# A minibinder against a Streptomyces RNA ligase family protein

A phenylalanine in a glycine-rich loop is the landmark of this site. The target is a 2'-5' RNA ligase family protein from Streptomyces, and its partner is a helical, 68-residue minibinder. Every structure and outcome here is a computed view of the interface, not a laboratory finding.

Target: MTTHGDLAKGEHGGEHGADGWPDIPGDTALTLRIPEADPLVRAGFPAHVTVLYPFLHESRIDARLDGELSALFAGHDAFTLTFAAFGRYPGVLYLDPWPRDLVQVLTKELTQRWPEAVPYRGIFGAGLDPHLTVANSEGPATQEAAYDRLESDIATALPLVCRVRTVDLIVWDGSRWQSRTEYALG

Starting binder: ELDIAEELKNKEFTKESVEEVLKKISKESKAEIKKLARELFEAMKKHGVDESDPIFKEVRKHFQAFFI

Modelled complex:
Amino acid sequence: MTTHGDLAKGEHGGEHGADGWPDIPGDTALTLRIPEADPLVRAGFPAHVTVLYPFLHESRIDARLDGELSALFAGHDAFTLTFAAFGRYPGVLYLDPWPRDLVQVLTKELTQRWPEAVPYRGIFGAGLDPHLTVANSEGPATQEAAYDRLESDIATALPLVCRVRTVDLIVWDGSRWQSRTEYALG
Amino acid sequence: ELDIAEELKNKEFTKESVEEVLKKISKESKAEIKKLARELFEAMKKHGVDESDPIFKEVRKHFQAFFI
Repeated sequence: MTTHGDLAKGEHGGEHGADGWPDIPGDTALTLRIPEADPLVRAGFPAHVTVLYPFLHESRIDARLDGELSALFAGHDAFTLTFAAFGRYPGVLYLDPWPRDLVQVLTKELTQRWPEAVPYRGIFGAGLDPHLTVANSEGPATQEAAYDRLESDIATALPLVCRVRTVDLIVWDGSRWQSRTEYALG
Repeated sequence: ELDIAEELKNKEFTKESVEEVLKKISKESKAEIKKLARELFEAMKKHGVDESDPIFKEVRKHFQAFFI
């Protein structure tokens, strides 16, 4: 009795599951780095505001597409984001960037040019709400006390006024996000 | 096993009721959070809660804050 093919291929190593997760090596995102907020962040990646996640797989980002991204972002002035407010829900603490529309215009242009790059794989509809995650699952046994401390630290650090000059393409390598390319704003 | 449709059966979508559900979801594994997010968004659509509702935006941002 011989079976054809390996039935383990659909999920192992190189393909998303039925819902589009987990991330696989070469998946990408476009982010704004906010180094001024790094001291507050407890997540596994430095402080950032997501512009678009997921973007295209890195295998599709050749020199021509790099040039398109570079030209697209160069057409947008560098800008300032202010973080003066935060949000807290069970399991998450984040900062609200202002004005939000400066980030949202970048997302809109990207999704209009690459409609296959749907924010969060469409789970939350078509929208992406700009935010800077501070914490999103720290210490379950002391979660509320740790978030109280973080909220207190945030309150003393606000407002943060941050200049944004680049958009960062980051790539999932299977274990962590790695910066690959910085695209200059104009 | 958390059942979003059962948790929200015959309930108003208020800040308090949504926070109660989000607290239960936040205790789950990341794989389960993705499933529960879909169920929650399906329930919100059934109750006519769309992007014009501030609760919709808060729930969306809550789940987006768990990702990159």

That phenylalanine is the target's Phe124. The binder's helix 4 lies against it and against the target's Tyr89, Val92 and His131, while the binder's tail reaches a pocket lined by Phe45, His48, Tyr53, Ile170 and Trp177. Mutated residues always belong to the binder, and the residues they contact belong to the target. Each round builds on the current lead, the best design so far.

## Round 1

What's the predicted binding outcome of p.Lys61Ala + p.Phe66Tyr?

Result: No meaningful shift. In helix 4, Ala61 gives up the salt bridge to target Asp96 but escapes the like charge of Arg100, effects that may cancel. Tyr66 trades contact with Gly91 for Val92. The starting design remains the lead.

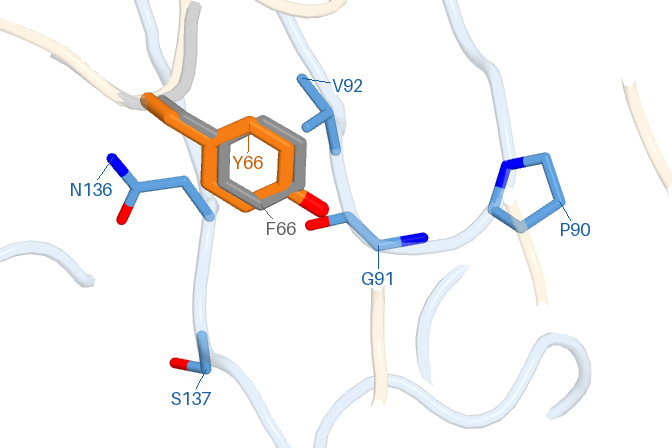
Close-up of p.Phe66Tyr near target Pro90, Val92, Asn136 and Ser137, with the old side chain gray, the new one orange and target residues blue. Here and below, any dashes link polar atoms that lie close in one sampled model; only those that persist from model to model count as bonds in the text.

## Round 2

Is p.Phe66Ser + p.Ile68Ala predicted to improve on the current lead?

Result: No, a step backward. Ile68 fills the largely hydrophobic pocket, whereas Ala68 loses all those contacts and the backbone hydrogen bond to Thr50. Ser66 keeps only its backbone bond to Asn136. Lost packing is the likely cause, though the two mutations cannot be separated.

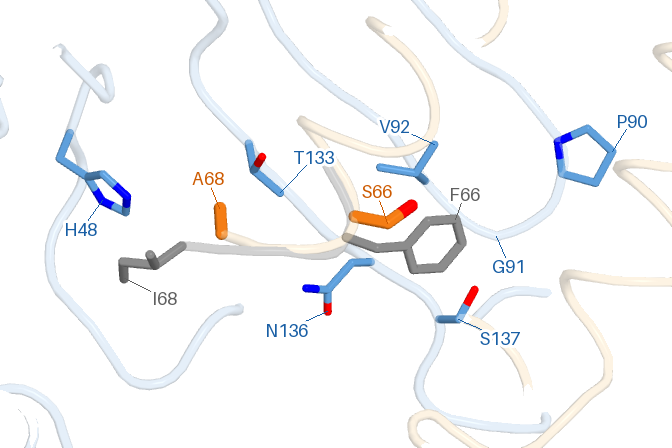
Close-up of p.Phe66Ser + p.Ile68Ala with target His48, Val92, Thr133 and Asn136.

## Round 3

Is p.Glu19Arg + p.Lys34Tyr expected to keep, gain or lose binding?

Result: Likely to keep it. In helix 2, Arg19 only grazes target Tyr89, against which the glutamate rests. In helix 3, Tyr34 meets Trp21 just as the lysine does, so the ring finds no new partner. The lead stays.

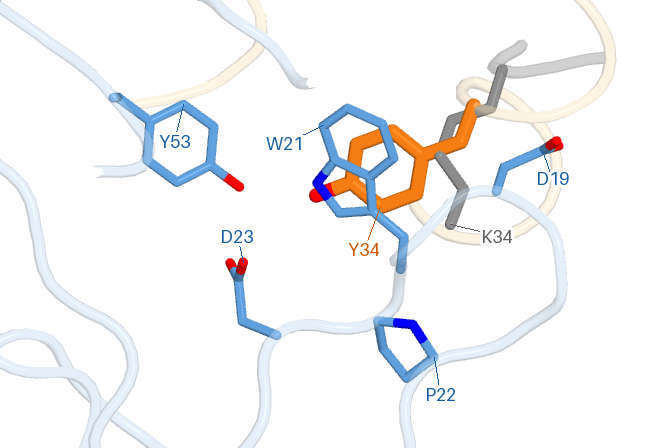
Close-up of p.Lys34Tyr near target Asp19, Trp21 and Pro22.

## Round 4

What's the predicted binding outcome of p.Lys15Met + p.Leu22Glu + p.Ala65Gln + p.Phe67Tyr?

Result: A large reduction. In the lead, Leu22 rests on target Tyr89, Ala65 on Val92, and Phe67 among Trp21, Tyr53, Tyr120 and Phe124; Lys15 is peripheral. Added polarity may disturb these nonpolar contacts, but the variant cannot be placed reliably, so the cause remains open.

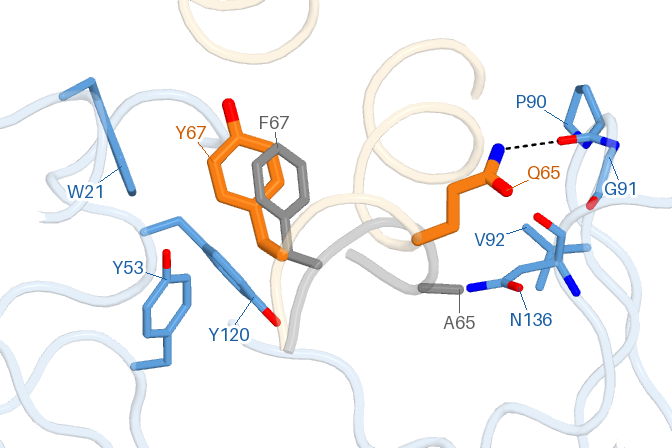
Close-up of p.Ala65Gln + p.Phe67Tyr with target Trp21, Tyr53, Val92 and Tyr120.

## Round 5

Is p.Lys34Ile + p.Ala65His predicted to improve on the current lead?

Result: Yes, an improvement. Where the alanine's packing stops at Val92, His65 also reaches Tyr89, Tyr94, His131 and Thr133, hydrogen-bonding to the threonine. A polar ring plausibly suits this mix of aromatic and hydroxyl groups. Ile34 keeps Trp21 and adds Asp19. Both mutations enter the lead.

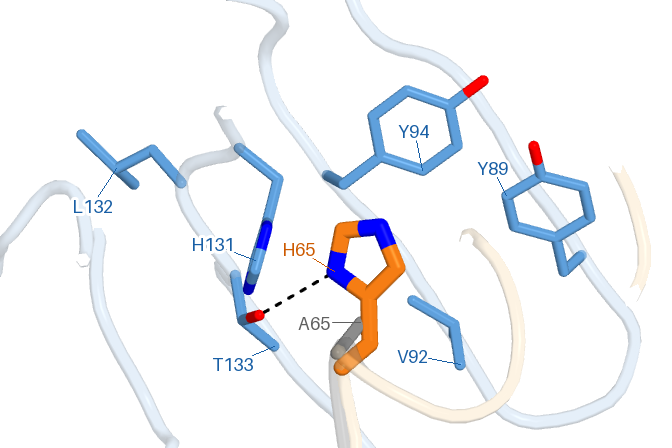
Close-up of p.Ala65His among target Tyr89, Val92, Tyr94, His131 and Thr133.

## Round 6

Is p.Glu51Gln + p.Gln64Leu expected to keep, gain or lose binding?

Result: Likely to lose a great deal. Gln64, in helix 4, hydrogen-bonds to the backbone of target Gly127 and Asp129. Leucine preserves the packing on Tyr120 and Phe124, but its side chain cannot make those bonds. In the binder's loop, Gln51 drops the glutamate's bond to the Ala126 backbone. Both losses probably loosen the hold on the target's loop.

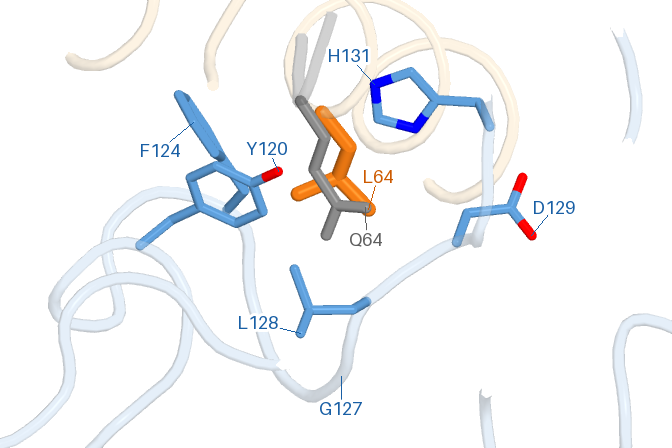
Close-up of p.Gln64Leu with target Tyr120, Phe124, Gly127 and Asp129.

## Round 7

What's the predicted binding outcome of p.Lys30Leu + p.Lys61Arg + p.Phe63Leu + p.His65Ala?

Result: A reduction. The pose shifts, and Ala65 packs against Tyr94 alone. Arg61 keeps the Asp96 salt bridge, Leu63 still meets Phe124, and position 30 makes little contact either way. Removing the histidine is the likeliest cause, though it is not isolated.

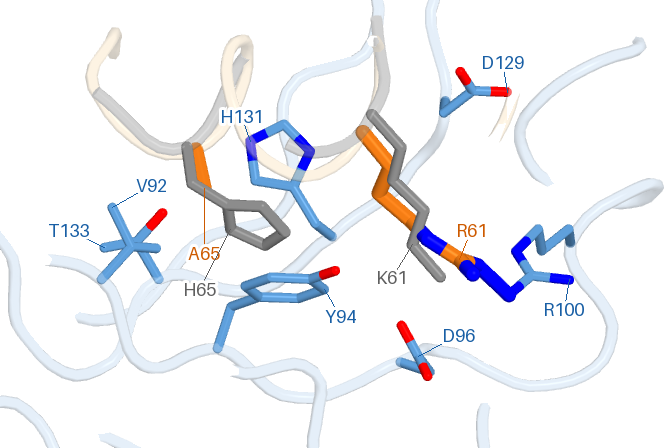
Close-up of p.Lys61Arg + p.His65Ala with target Tyr94, Asp96, Arg100 and Thr133.

## Round 8

Is p.Glu58Val + p.Gln64Glu predicted to improve on the current lead?

Result: No, a large step backward. The binder adopts a different pose, and Val58 loses the glutamate's hydrogen bond to Tyr89. Unlike glutamine, a charged Glu64 cannot donate side-chain hydrogen bonds, and it would sit beside the target's acidic Asp129. As in round 6, losing the amide may be what matters.

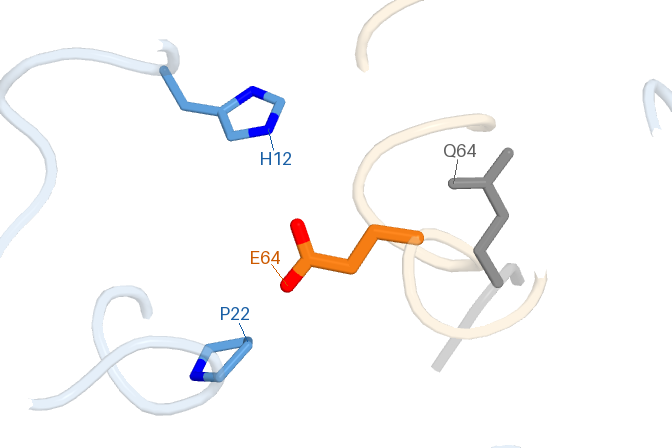
Close-up of p.Gln64Glu with target His12 and Pro22, the previous binder laid onto the new pose.

## Round 9

Is p.Glu51Val + p.Glu58Ile + p.Lys61Ile + p.Ile68Met expected to keep, gain or lose binding?

Result: Likely to lose binding. Three hydrophobic replacements remove the polar links to target Ala126, Tyr89 and Asp96, respectively. Met68 still fills the pocket and adds Thr31, but lacks the backbone bond to Tyr120. The accumulated polar losses may outweigh that extra packing.

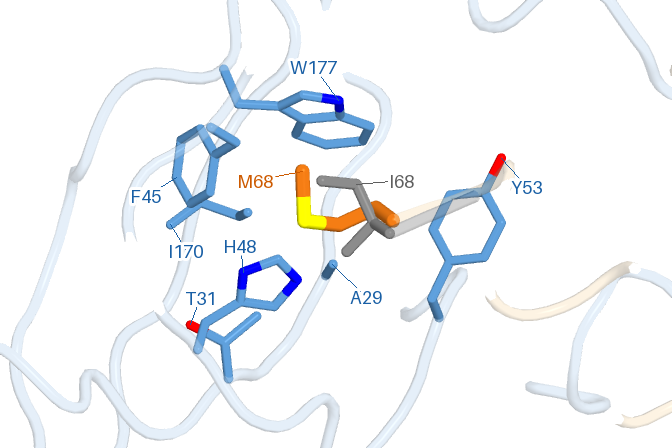
Close-up of p.Ile68Met among target Thr31, Phe45, His48, Tyr53, Ile170 and Trp177.

## Round 10

What's the predicted binding outcome of p.Phe41Met + p.Lys61Arg + p.Phe66Tyr + p.Ile68Leu?

Result: An improvement. Tyr66 adds hydrogen bonds to target Ser137 and the Pro90 backbone, neither seen in round 1. Leu68 preserves the pocket contacts, and Met41 in helix 3 stays on Phe124. Arg61 loses the Asp96 salt bridge here, while binder Lys30 gains one with Glu138. No single mutation can claim the gain, and all four carry forward.

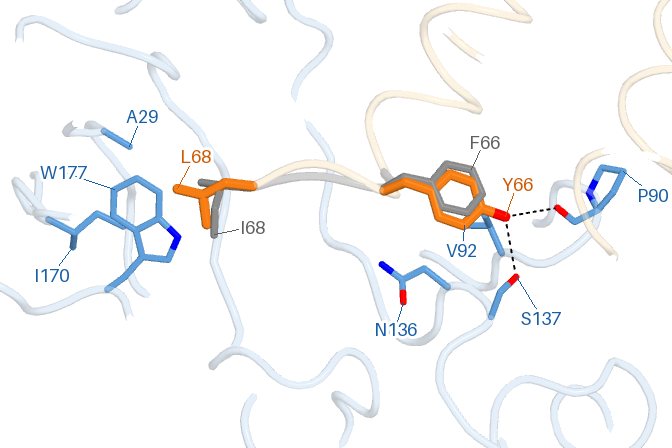
Close-up of p.Phe66Tyr + p.Ile68Leu with target Pro90, Ser137, Ile170 and Trp177.

## Round 11

Is p.Ser26Pro + p.Ile34Val + p.Arg60Tyr + p.Arg61Ala predicted to improve on the current lead?

Result: No, a step backward. Tyr60 keeps Phe124 but forfeits the arginine's salt bridge to Asp129. Pro26 leaves Pro90 and may strain helix 2. These seem likelier causes than Val34, which gains packing, or Ala61, which still touches Tyr89 and Asp129.

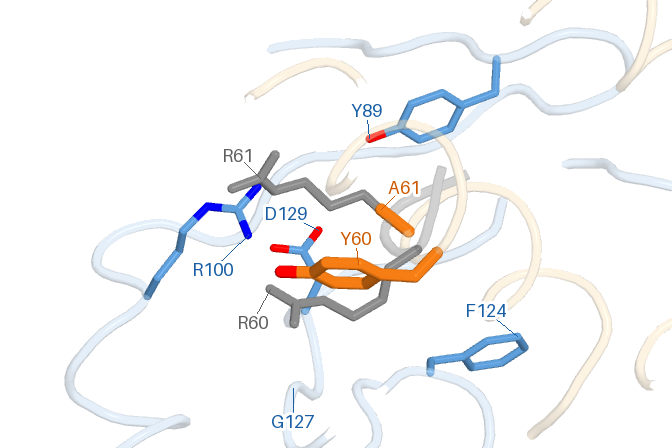
Close-up of p.Arg60Tyr + p.Arg61Ala with target Tyr89, Arg100, Phe124 and Asp129.

## Round 12

Is p.Ser17Asn + p.Glu58Leu expected to keep, gain or lose binding?

Result: Likely to keep it. Position 17 has no lasting target contact with either side chain. Leu58 replaces the hydrogen bond to Tyr89 with packing, suggesting that this bond is dispensable and was not the main problem in round 8. The lead is unchanged.

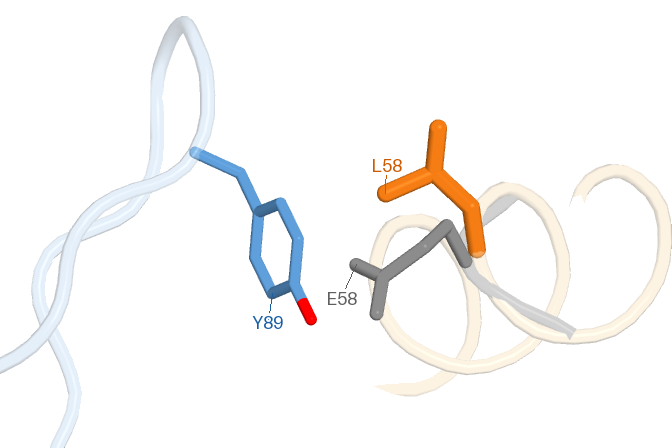
Close-up of p.Glu58Leu beside target Tyr89.

## Round 13

What's the predicted binding outcome of p.Ser26Ala + p.Ile34Lys + p.Arg38Ile + p.Tyr66Phe?

Result: No meaningful shift. Ala26 stays on Pro90, Lys34 meets Trp21, and Ile38 adds Trp21 to its Ile123 contact. Phe66 keeps its packing without the tyrosine's hydrogen bonds, so the ring may matter more than the hydroxyl. Tolerance of Lys34 also points toward His65 as the source of round 5's gain. The lead stands.

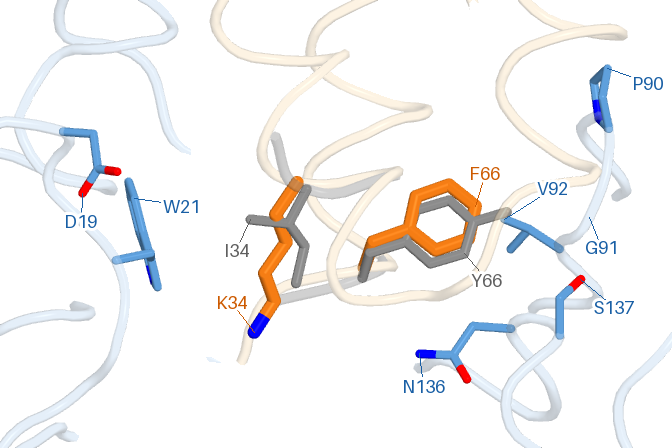
Close-up of p.Ile34Lys + p.Tyr66Phe with target Trp21, Val92, Asn136 and Ser137.

## Round 14

Is p.Arg38Pro + p.Phe56Trp predicted to improve on the current lead?

Result: Yes, an improvement. In helix 4, Trp56 still packs against Phe124 and adds a hydrogen bond to its backbone, plausibly through the indole NH that phenylalanine lacks. Pro38 keeps Ile123 despite proline's usual cost in a helix. Binder Ala37 now reaches Phe124, and Lys30 bonds to Ala43 and Asn136. Both mutations carry forward, their contributions unresolved.

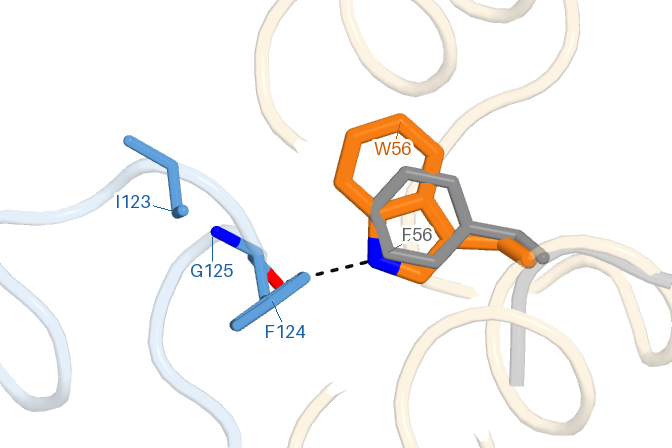
Close-up of p.Phe56Trp with target Ile123, Phe124 and Gly125.

## Round 15

Is p.Lys30Leu + p.Glu39Gln expected to keep, gain or lose binding?

Result: Likely to keep it. Leu30, in helix 3, abandons salt bridges to target Glu15 and Glu138 and hydrogen bonds to Ala43 and Asn136. Position 39 stays clear of the target. The contacts do not explain why so much is lost so cheaply. The lead stays.

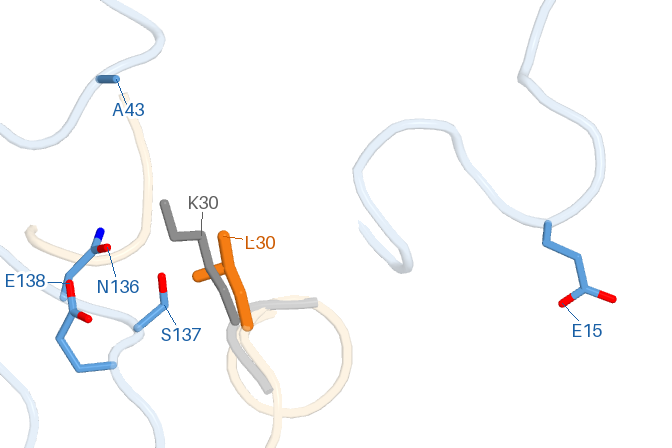
Close-up of p.Lys30Leu with target Glu15, Ala43, Asn136 and Glu138.

## Round 16

What's the predicted binding outcome of p.His62Thr + p.Phe63Leu?

Result: No meaningful shift. In helix 4, Thr62 keeps Tyr89 but loses the histidine's packing and hydrogen bond at Pro90. Leu63 still covers Phe124, so neither ring appears essential. Neither mutation is adopted.

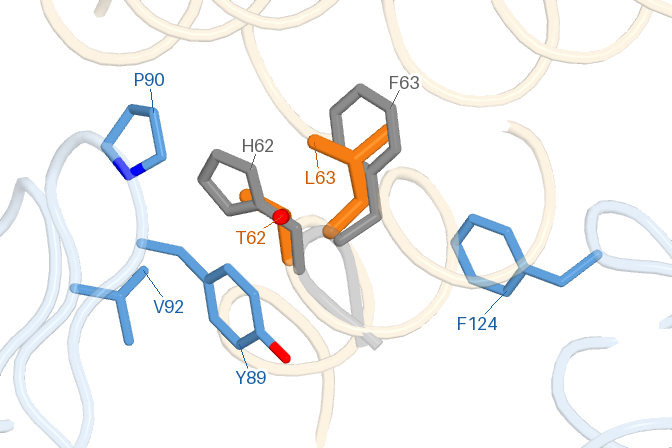
Close-up of p.His62Thr + p.Phe63Leu with target Tyr89, Pro90, Val92 and Phe124.

## The final design

The best design is the round 14 variant, which combines the mutations of rounds 5, 10 and 14. It has a confidently modelled interface and is predicted to bind far better than the start.

Final binder: ELDIAEELKNKEFTKESVEEVLKKISKESKAEIIKLAPELMEAMKKHGVDESDPIWKEVRRHFQHYFL

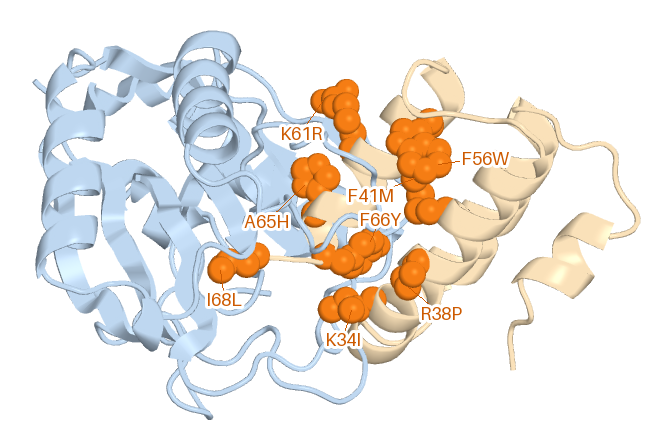
The whole final complex, with the target pale blue, the binder pale orange and side chains that differ from the start as orange spheres.

## What this target wants

The predictions favor an interface carried by the binder's helix 4 and tail, although every variant combines mutations and individual roles are inferred. At the target's Phe124 loop, they favor packing backed by polar links: the amide of Gln64, the indole of Trp56, Glu51 toward Ala126 and Arg60 toward Asp129. Against the target's strands, they favor histidine at 65 and an aromatic ring at 66. The tail suits phenylalanine at 67 and a bulky aliphatic residue, leucine or isoleucine, in the pocket at 68.

Binder positions 30, 34, 38, 58, 61, 62 and 63 appear more forgiving. The predictions disfavor replacing Gln64 with leucine or an acid, shrinking residues 65, 66 and 68, and exchanging several polar contacts for hydrophobic ones at once.